Mutations at a nanobody interface with a metallo-hydrolase

The target is an MBL fold metallo-hydrolase from Solirubrobacterales, possibly a single domain of the protein: MQTIADGVILLPLAPRFGLNAYLIDDTVLVDTGMPFHHGRIRRLLEGRRLDRIVLTHAHIDHAGTVAHTSADHGAEVLCGAADLADLAAGVSPPIRLGQPLNPVQRAIVRYRPIRAVELKDGAEVGGGFVAVATRGHTPGHMSLWRESDRVLIAGDALFGVSTRLRTGVFPPPKVDQPDPESCRRSIQRLAELRPEIIAFGHGPPLVLDAAHQLSALNAALR

The starting binder is a 121-residue nanobody: QVQLVESGGGLVQPGGSLRLSCAASGIDGDILAMGWYRQAPGKQRELVARSIFGEIIEYADSVKGRFTISRDNDKSTVYLQMNSLKPEDTAVYYCNILEIDYVSSRLTDSWGQGTQVTVSS

Computed backbone of the complex, before any changes:
Amino acid sequence: MQTIADGVILLPLAPRFGLNAYLIDDTVLVDTGMPFHHGRIRRLLEGRRLDRIVLTHAHIDHAGTVAHTSADHGAEVLCGAADLADLAAGVSPPIRLGQPLNPVQRAIVRYRPIRAVELKDGAEVGGGFVAVATRGHTPGHMSLWRESDRVLIAGDALFGVSTRLRTGVFPPPKVDQPDPESCRRSIQRLAELRPEIIAFGHGPPLVLDAAHQLSALNAALR
Amino acid sequence: QVQLVESGGGLVQPGGSLRLSCAASGIDGDILAMGWYRQAPGKQRELVARSIFGEIIEYADSVKGRFTISRDNDKSTVYLQMNSLKPEDTAVYYCNILEIDYVSSRLTDSWGQGTQVTVSS
């Protein structure tokens, strides 16, 4: 566990920041890992009571324990409108663009369904964070933004690690962009916020020159 | 590179028992599923048992109540306990592992080379 900003704790779920969740003010969980992370999440949350779970999106590696974790705490679940149907079905959107899943893979990339409440653009979620619509990686993808200290929890709208395992700030891998134009627009929207800290679903948090690095990425994508 | 080493196959009389093991090594990602499939002569490979996320267990109808899948998470080993064996269970049994790499979003199936189970009537 790592404190990255006031009231914001990074919960590492895979080695080398391969997969992250976040805790805000000990009461709001952002993302829930893979289905097999339930035990790990329970241990990381020991002694805490969640009011709310916010999902950045409905992919299995972010929504995997949402039903179990919500039941453990009686926590309300929020997610962007365009991802709600996938959550209700417990079906991950395609993990990899352009490559069909074989029948074994299709049988496996499912998780326990849950009905969530719509998270709207601009909605307050706790700890001073508001939701920012950042569709593209999934149709309902949401990032969280805190203006007072300029902390961005990007989800998968941005990656903190490249496919070559270099750390920094990157777009989602091309295969993870089913709507590349929306991904680009979302990155532009996030760059305009000029965050001082960027926390990712994948990769270590960026705390050095974050606004300048994101601005440079945005300029390169034009 | 993932390596799967199956063991525990052999010749057994009807009504007997065998325990198959599959030891996995070289895993770089997270394991989403581990399981056993089988292929009898002249037949397609079919699911026997699998453990999904270490929580969801699925069995073929033909083996329910007779076969049990279990897992040793510390050693990345999956077992298939086969009781009340029938001649119809004669097949090559294959171990399968499905992995995910979160950064590349790559799903990778790995298969063992198989172990023969023969139930002699």

The site combines target loops, including those bearing M34, D61 and D176, with helical residues such as F36, V104 and I108. The nanobody meets it mainly through its three CDR loops. Numbering runs sequentially along each chain and follows no antibody scheme. Residues belong to the binder unless marked as the target's. All structures and binding changes are computed predictions, not laboratory measurements. Each variant is built on and compared with the incumbent, the best design so far, which is initially the starting nanobody.

(1) The first variant combines D30R, F53L and R106S. D30 in CDR1 rests on target F36, F53 in CDR2 contacts target P35 and I60, and R106 in CDR3 lies near the like-charged target R96. With these mutations, binding is predicted to be poorer. No reliable pose emerges. Any relief from charge repulsion may be outweighed by the charge reversal at 30 or the lost ring at 53.

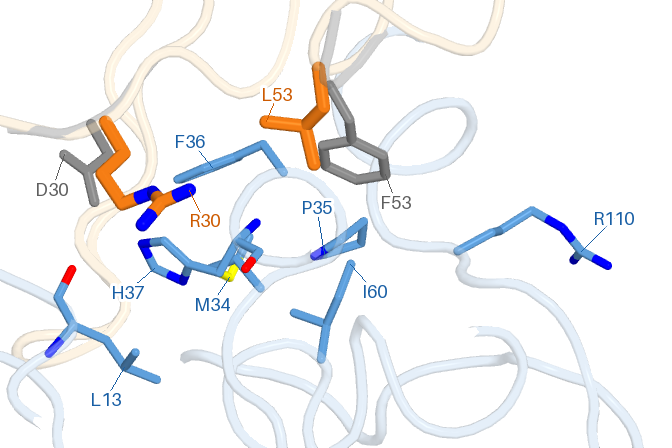
F53L and D30R near target P35, F36 and I60, with the variant laid onto the earlier pose, old side chains gray, new ones orange and target residues blue. Dashes in these pictures mark polar contacts in a single prediction; the text follows the consensus of the predictions, so the two can differ.

(2) D30V and F53V alter the same CDR1 and CDR2 contacts, while L107F enlarges a CDR3 residue lying against target I95 and Q105. Modelled engagement with the target fades, and the binder's placement is uncertain. Valine may be too short to cover the surface that F53 reaches.

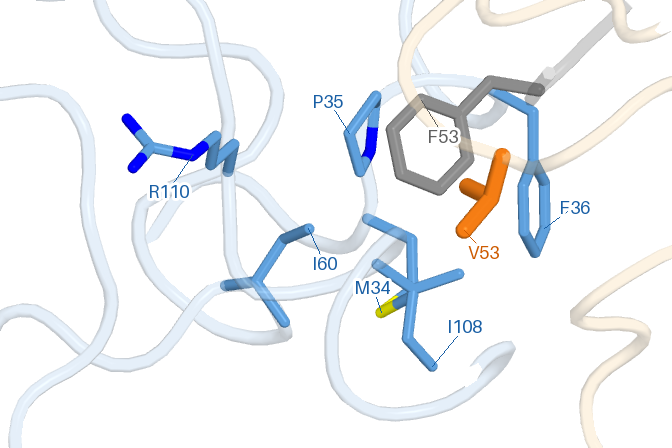
F53V near target P35, F36 and I60.

(3) D30N removes the charge beside target F36, R106K keeps a positive charge near target R96, and L107I reshapes the contact with target I95 and Q105. This variant is predicted to bind worse. Although the changes are conservative, no dependable complex emerges, and the contacts do not explain why.

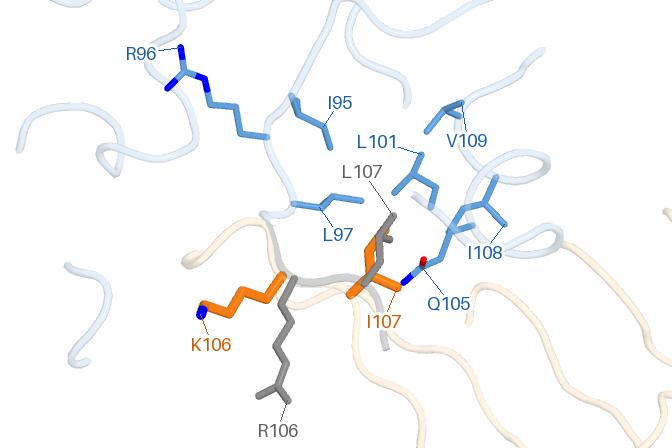
L107I and R106K near target I95, R96 and Q105.

(4) V103G removes the CDR3 side chain that meets target V161, and R106Y puts an aromatic ring near target R96. The pair is expected to leave the binder holding the target less tightly. The pose is unresolved. Glycine may both forfeit a nonpolar contact and loosen the loop.

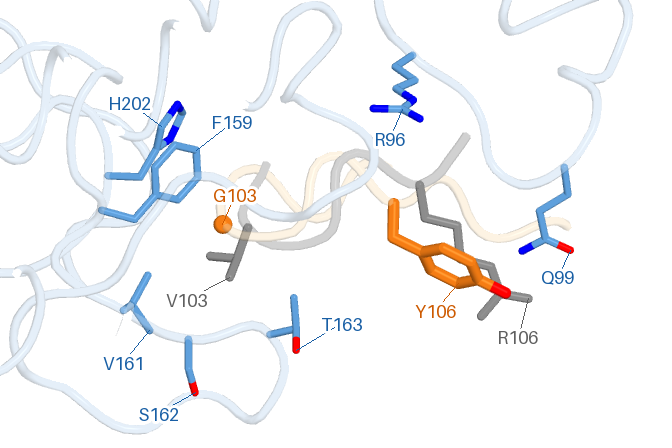
V103G and R106Y near target R96, F159 and V161.

(5) E55I changes a CDR2 residue that grazes target P35 and H68. It accompanies S105G, which removes a hydrogen bond to target D176, and R106K near target R96. If these mutations are made, binding is expected to be poorer. Without a trustworthy pose, the cause cannot be located.

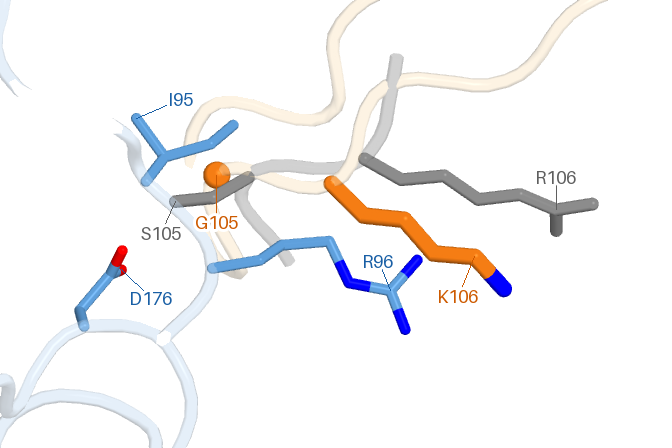
S105G and R106K near target I95, R96 and D176.

(6) S105K lengthens the residue bonded to target D176, and L107F adds bulk beside target I95 and Q105. Predicted engagement remains steady, and neither mutation is retained. In a shifted pose, K105 forms a salt bridge with target D61 and lies against target D176, while F107 contacts target Q105 and I108. D28 pairs with target R16, D30 hydrogen-bonds to target H37, and L32 meets target F36. However, A33 and I52 leave target I108, and L98 leaves target Q105. Lysine suits the acidic patch, but the gains and losses appear to cancel.

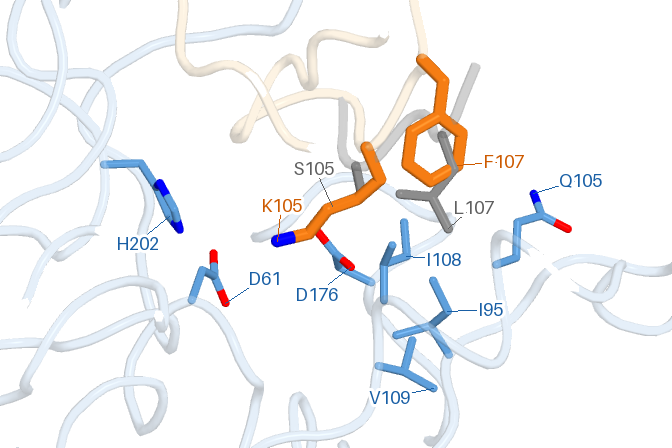
L107F and S105K near target D61, Q105, I108 and D176.

(7) S105E introduces an acid at the contact with target D176, and D109E extends a CDR3 residue hydrogen-bonded to target N102. The variant is expected to bind worse, and no credible arrangement is found. Repulsion between E105 and the target's aspartates is a plausible cause.

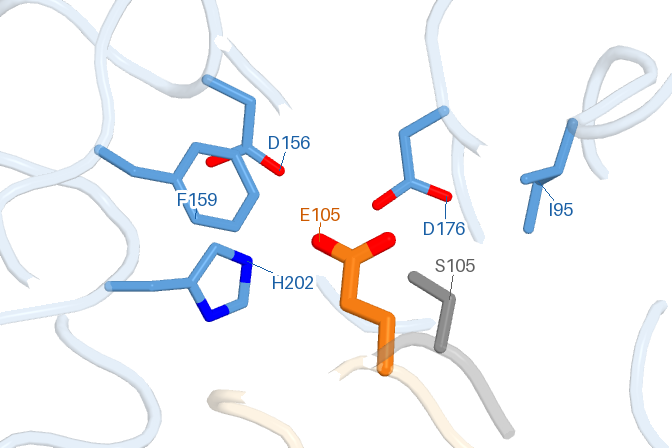
S105E near target D156, D176 and H202.

(8) N96R and S104G change CDR3 residues that only brush target V104 and V175, respectively, and D109E again alters the bond to target N102. These mutations are predicted to weaken binding. The complex is poorly defined. Arginine's bulk, glycine's flexibility or a disturbed hydrogen bond could each contribute.

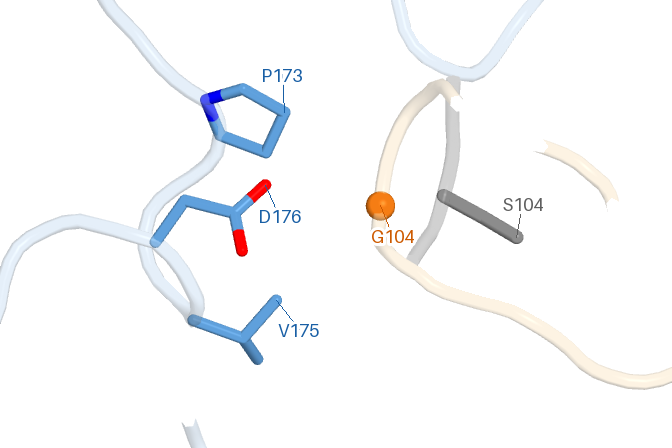
S104G near target P173, V175 and D176.

(9) D30H, L32D and I52M replace residues lying against target F36, M34 and I108, respectively. With these mutations, computed binding is poorer, and no convincing pose results. Aspartate at 32 is a reasonable suspect, since burying a charge against a nonpolar surface is costly.

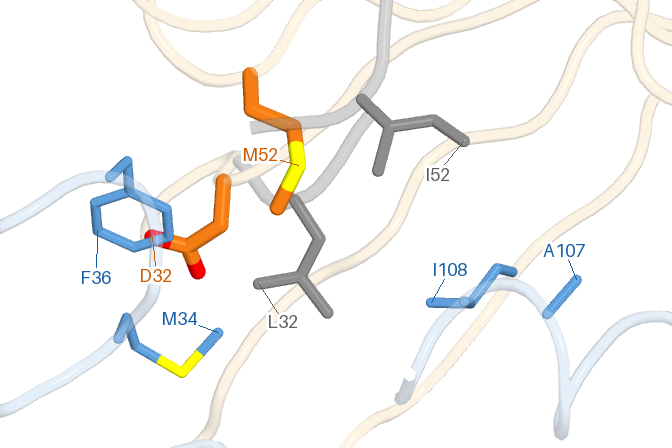
L32D and I52M near target M34, F36 and I108.

(10) F53W enlarges the ring on target P35 and I60, L98I reshapes a CDR3 contact with target Q105 and I108, and S105D places an acid beside target D176. Predicted engagement fades, leaving the binder without a clear position. Like variant 7, this suggests charge repulsion at 105, although tryptophan may also crowd its site.

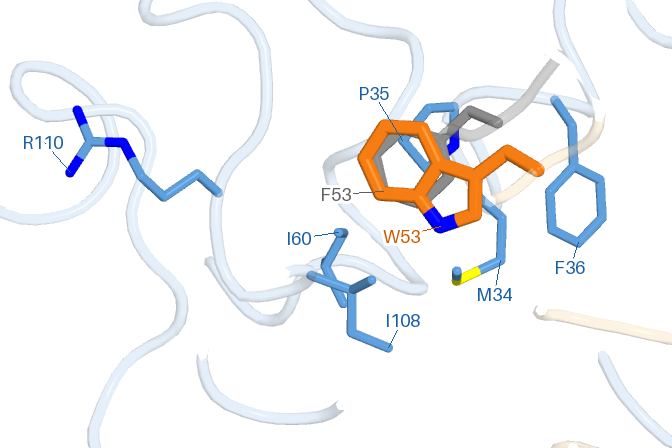
F53W near target P35, F36 and I60.

(11) D28L in CDR1 and I56T in CDR2 change residues with no persistent target contact. This variant is predicted to bind far better and becomes the incumbent. L28 lies against target R16, while T56 remains without a steady partner. The pose shifts: D30 hydrogen-bonds to target H37, L32 reaches target A107, and I52 moves from target I108 to target P103. A33 loses target I108, and F53 loses target I60. Leucine may suit the nonpolar stretch of the arginine side chain, but the gain cannot be assigned to either mutation alone.

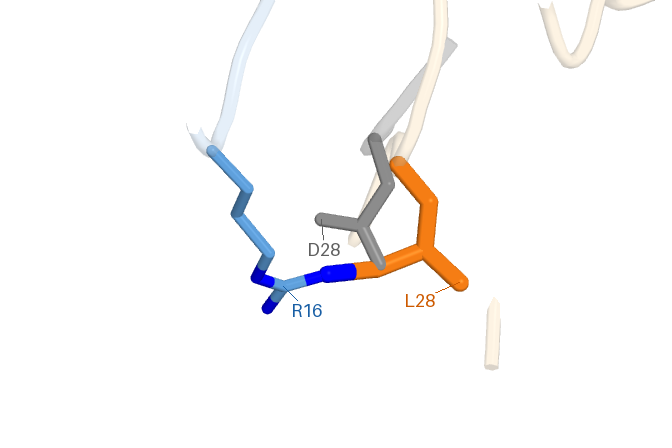
D28L beside target R16, with the earlier binder laid onto this variant's pose.

(12) I52A shortens the residue now on target P103, and L107N makes a contact with target I108 polar. E55H replaces a glutamate that lies against target P103 and forms a salt bridge with target R106. The binder is expected to hold the target far less tightly. No reliable pose remains, plausibly because all three mutations undermine contacts along the same target helix.

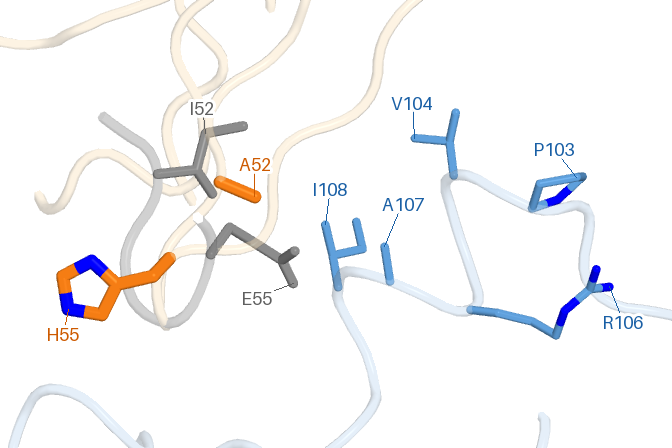
E55H and I52A near target P103, V104 and R106.

(13) L98K adds a charge against target V104, and S104P stiffens CDR3 at a position lacking a steady contact. If both are made, binding is predicted to be poorer. K98 still meets target V104, and P104 reaches target T163 and P173. The L28 backbone bonds to target R16, while R50 and E58 gain target V104 and P103, respectively. However, F53 leaves target P35, and E55 loses its packing against target P103 and R106. These losses, or a charge on a nonpolar patch, may outweigh the additions.

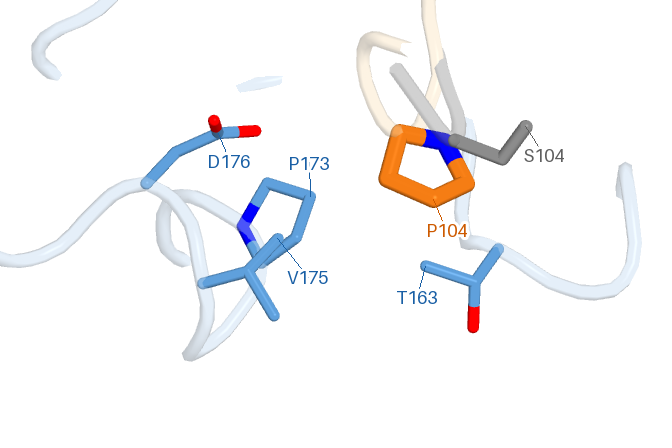
S104P near target T163 and P173.

(14) E58V and S105Y change residues in light contact with target P103 and D176, respectively. Y102Q replaces the CDR3 ring nestled among target A14, G18, L19, M34 and D61. Modelled engagement fades sharply, and the pose becomes indeterminate. Loss of the tyrosine is the most plausible cause, as glutamine cannot offer the same broad surface.

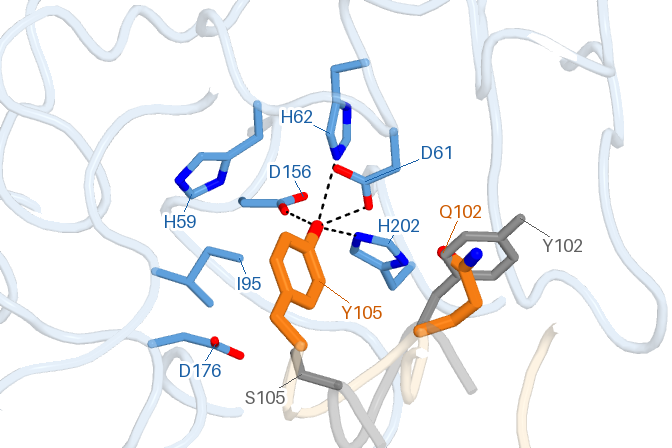
Y102Q and S105Y near target D61, D176 and H202.

(15) G29Y adds a ring in CDR1 where glycine skims target P15, S105M replaces the serine grazing target D176, and L107I reshapes the contact with target I108. The variant is predicted to bind better and becomes the incumbent. Y29 lightly touches target P15 and L165, M105 brushes target I60, D61 and I108, and I107 stays on target I108. The I27 and L28 backbones hydrogen-bond to target R16, replacing the L28 packing. D30 moves from target F36 to target A14, and L32 leaves target A107. A reseated CDR1 may explain more than the new side chains' light contacts do, though no mutation is tested alone.

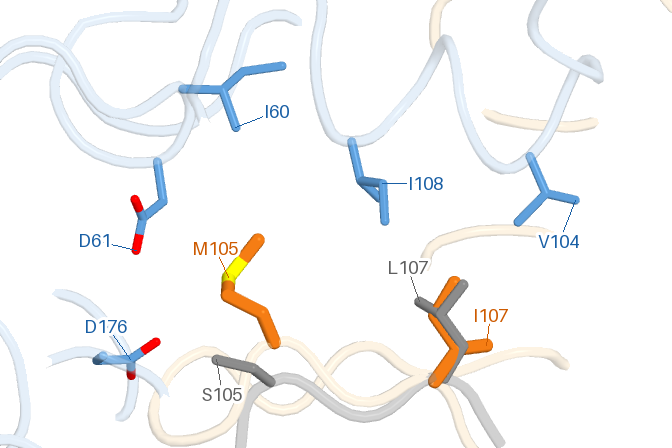
L107I and S105M near target I60, D61 and I108.

Variant 15 is the best design overall, carrying D28L, G29Y, I56T, S105M and L107I. It is predicted to bind far better than the start, with moderate confidence in the modelled interface. Its sequence is: QVQLVESGGGLVQPGGSLRLSCAASGILYDILAMGWYRQAPGKQRELVARSIFGETIEYADSVKGRFTISRDNDKSTVYLQMNSLKPEDTAVYYCNILEIDYVSMRITDSWGQGTQVTVSS

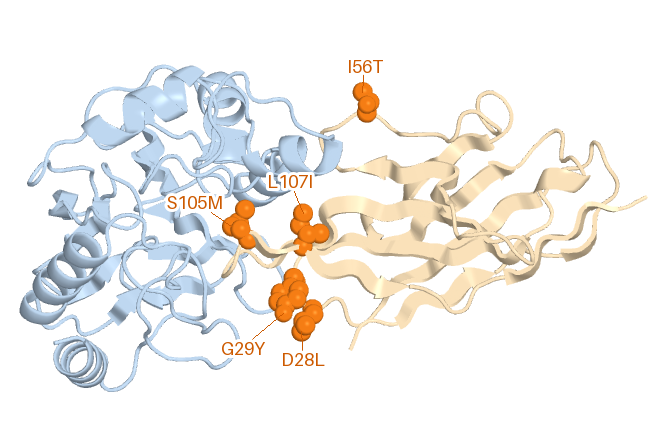
The final complex, with the target pale blue, the binder pale orange and side chains that differ from the start shown as orange spheres.

The predictions favor a binder that covers the target's P103–I108 helix with aliphatic side chains: I52 and L98 on target V104, and L32, I100 and I107 on target I108. An acid at 55 complements target R106. They also favor tyrosine at 102 against target A14, L19, M34, D61 and H202, phenylalanine at 53 on target F36, and a small nonpolar residue at 103 on target F159 and T163. In CDR1, the preferred arrangement offers the backbone of 27 and 28 to target R16 and an aspartate at 30 to target H37. Position 105 accommodates methionine or lysine, whereas acids there appear unfavorable. The predictions also discourage charged or polar replacements at 32, 98 and 107, smaller side chains at 52, 53, 102 and 103, and replacement of D30. Because every variant combines mutations, these preferences for individual positions remain inferences.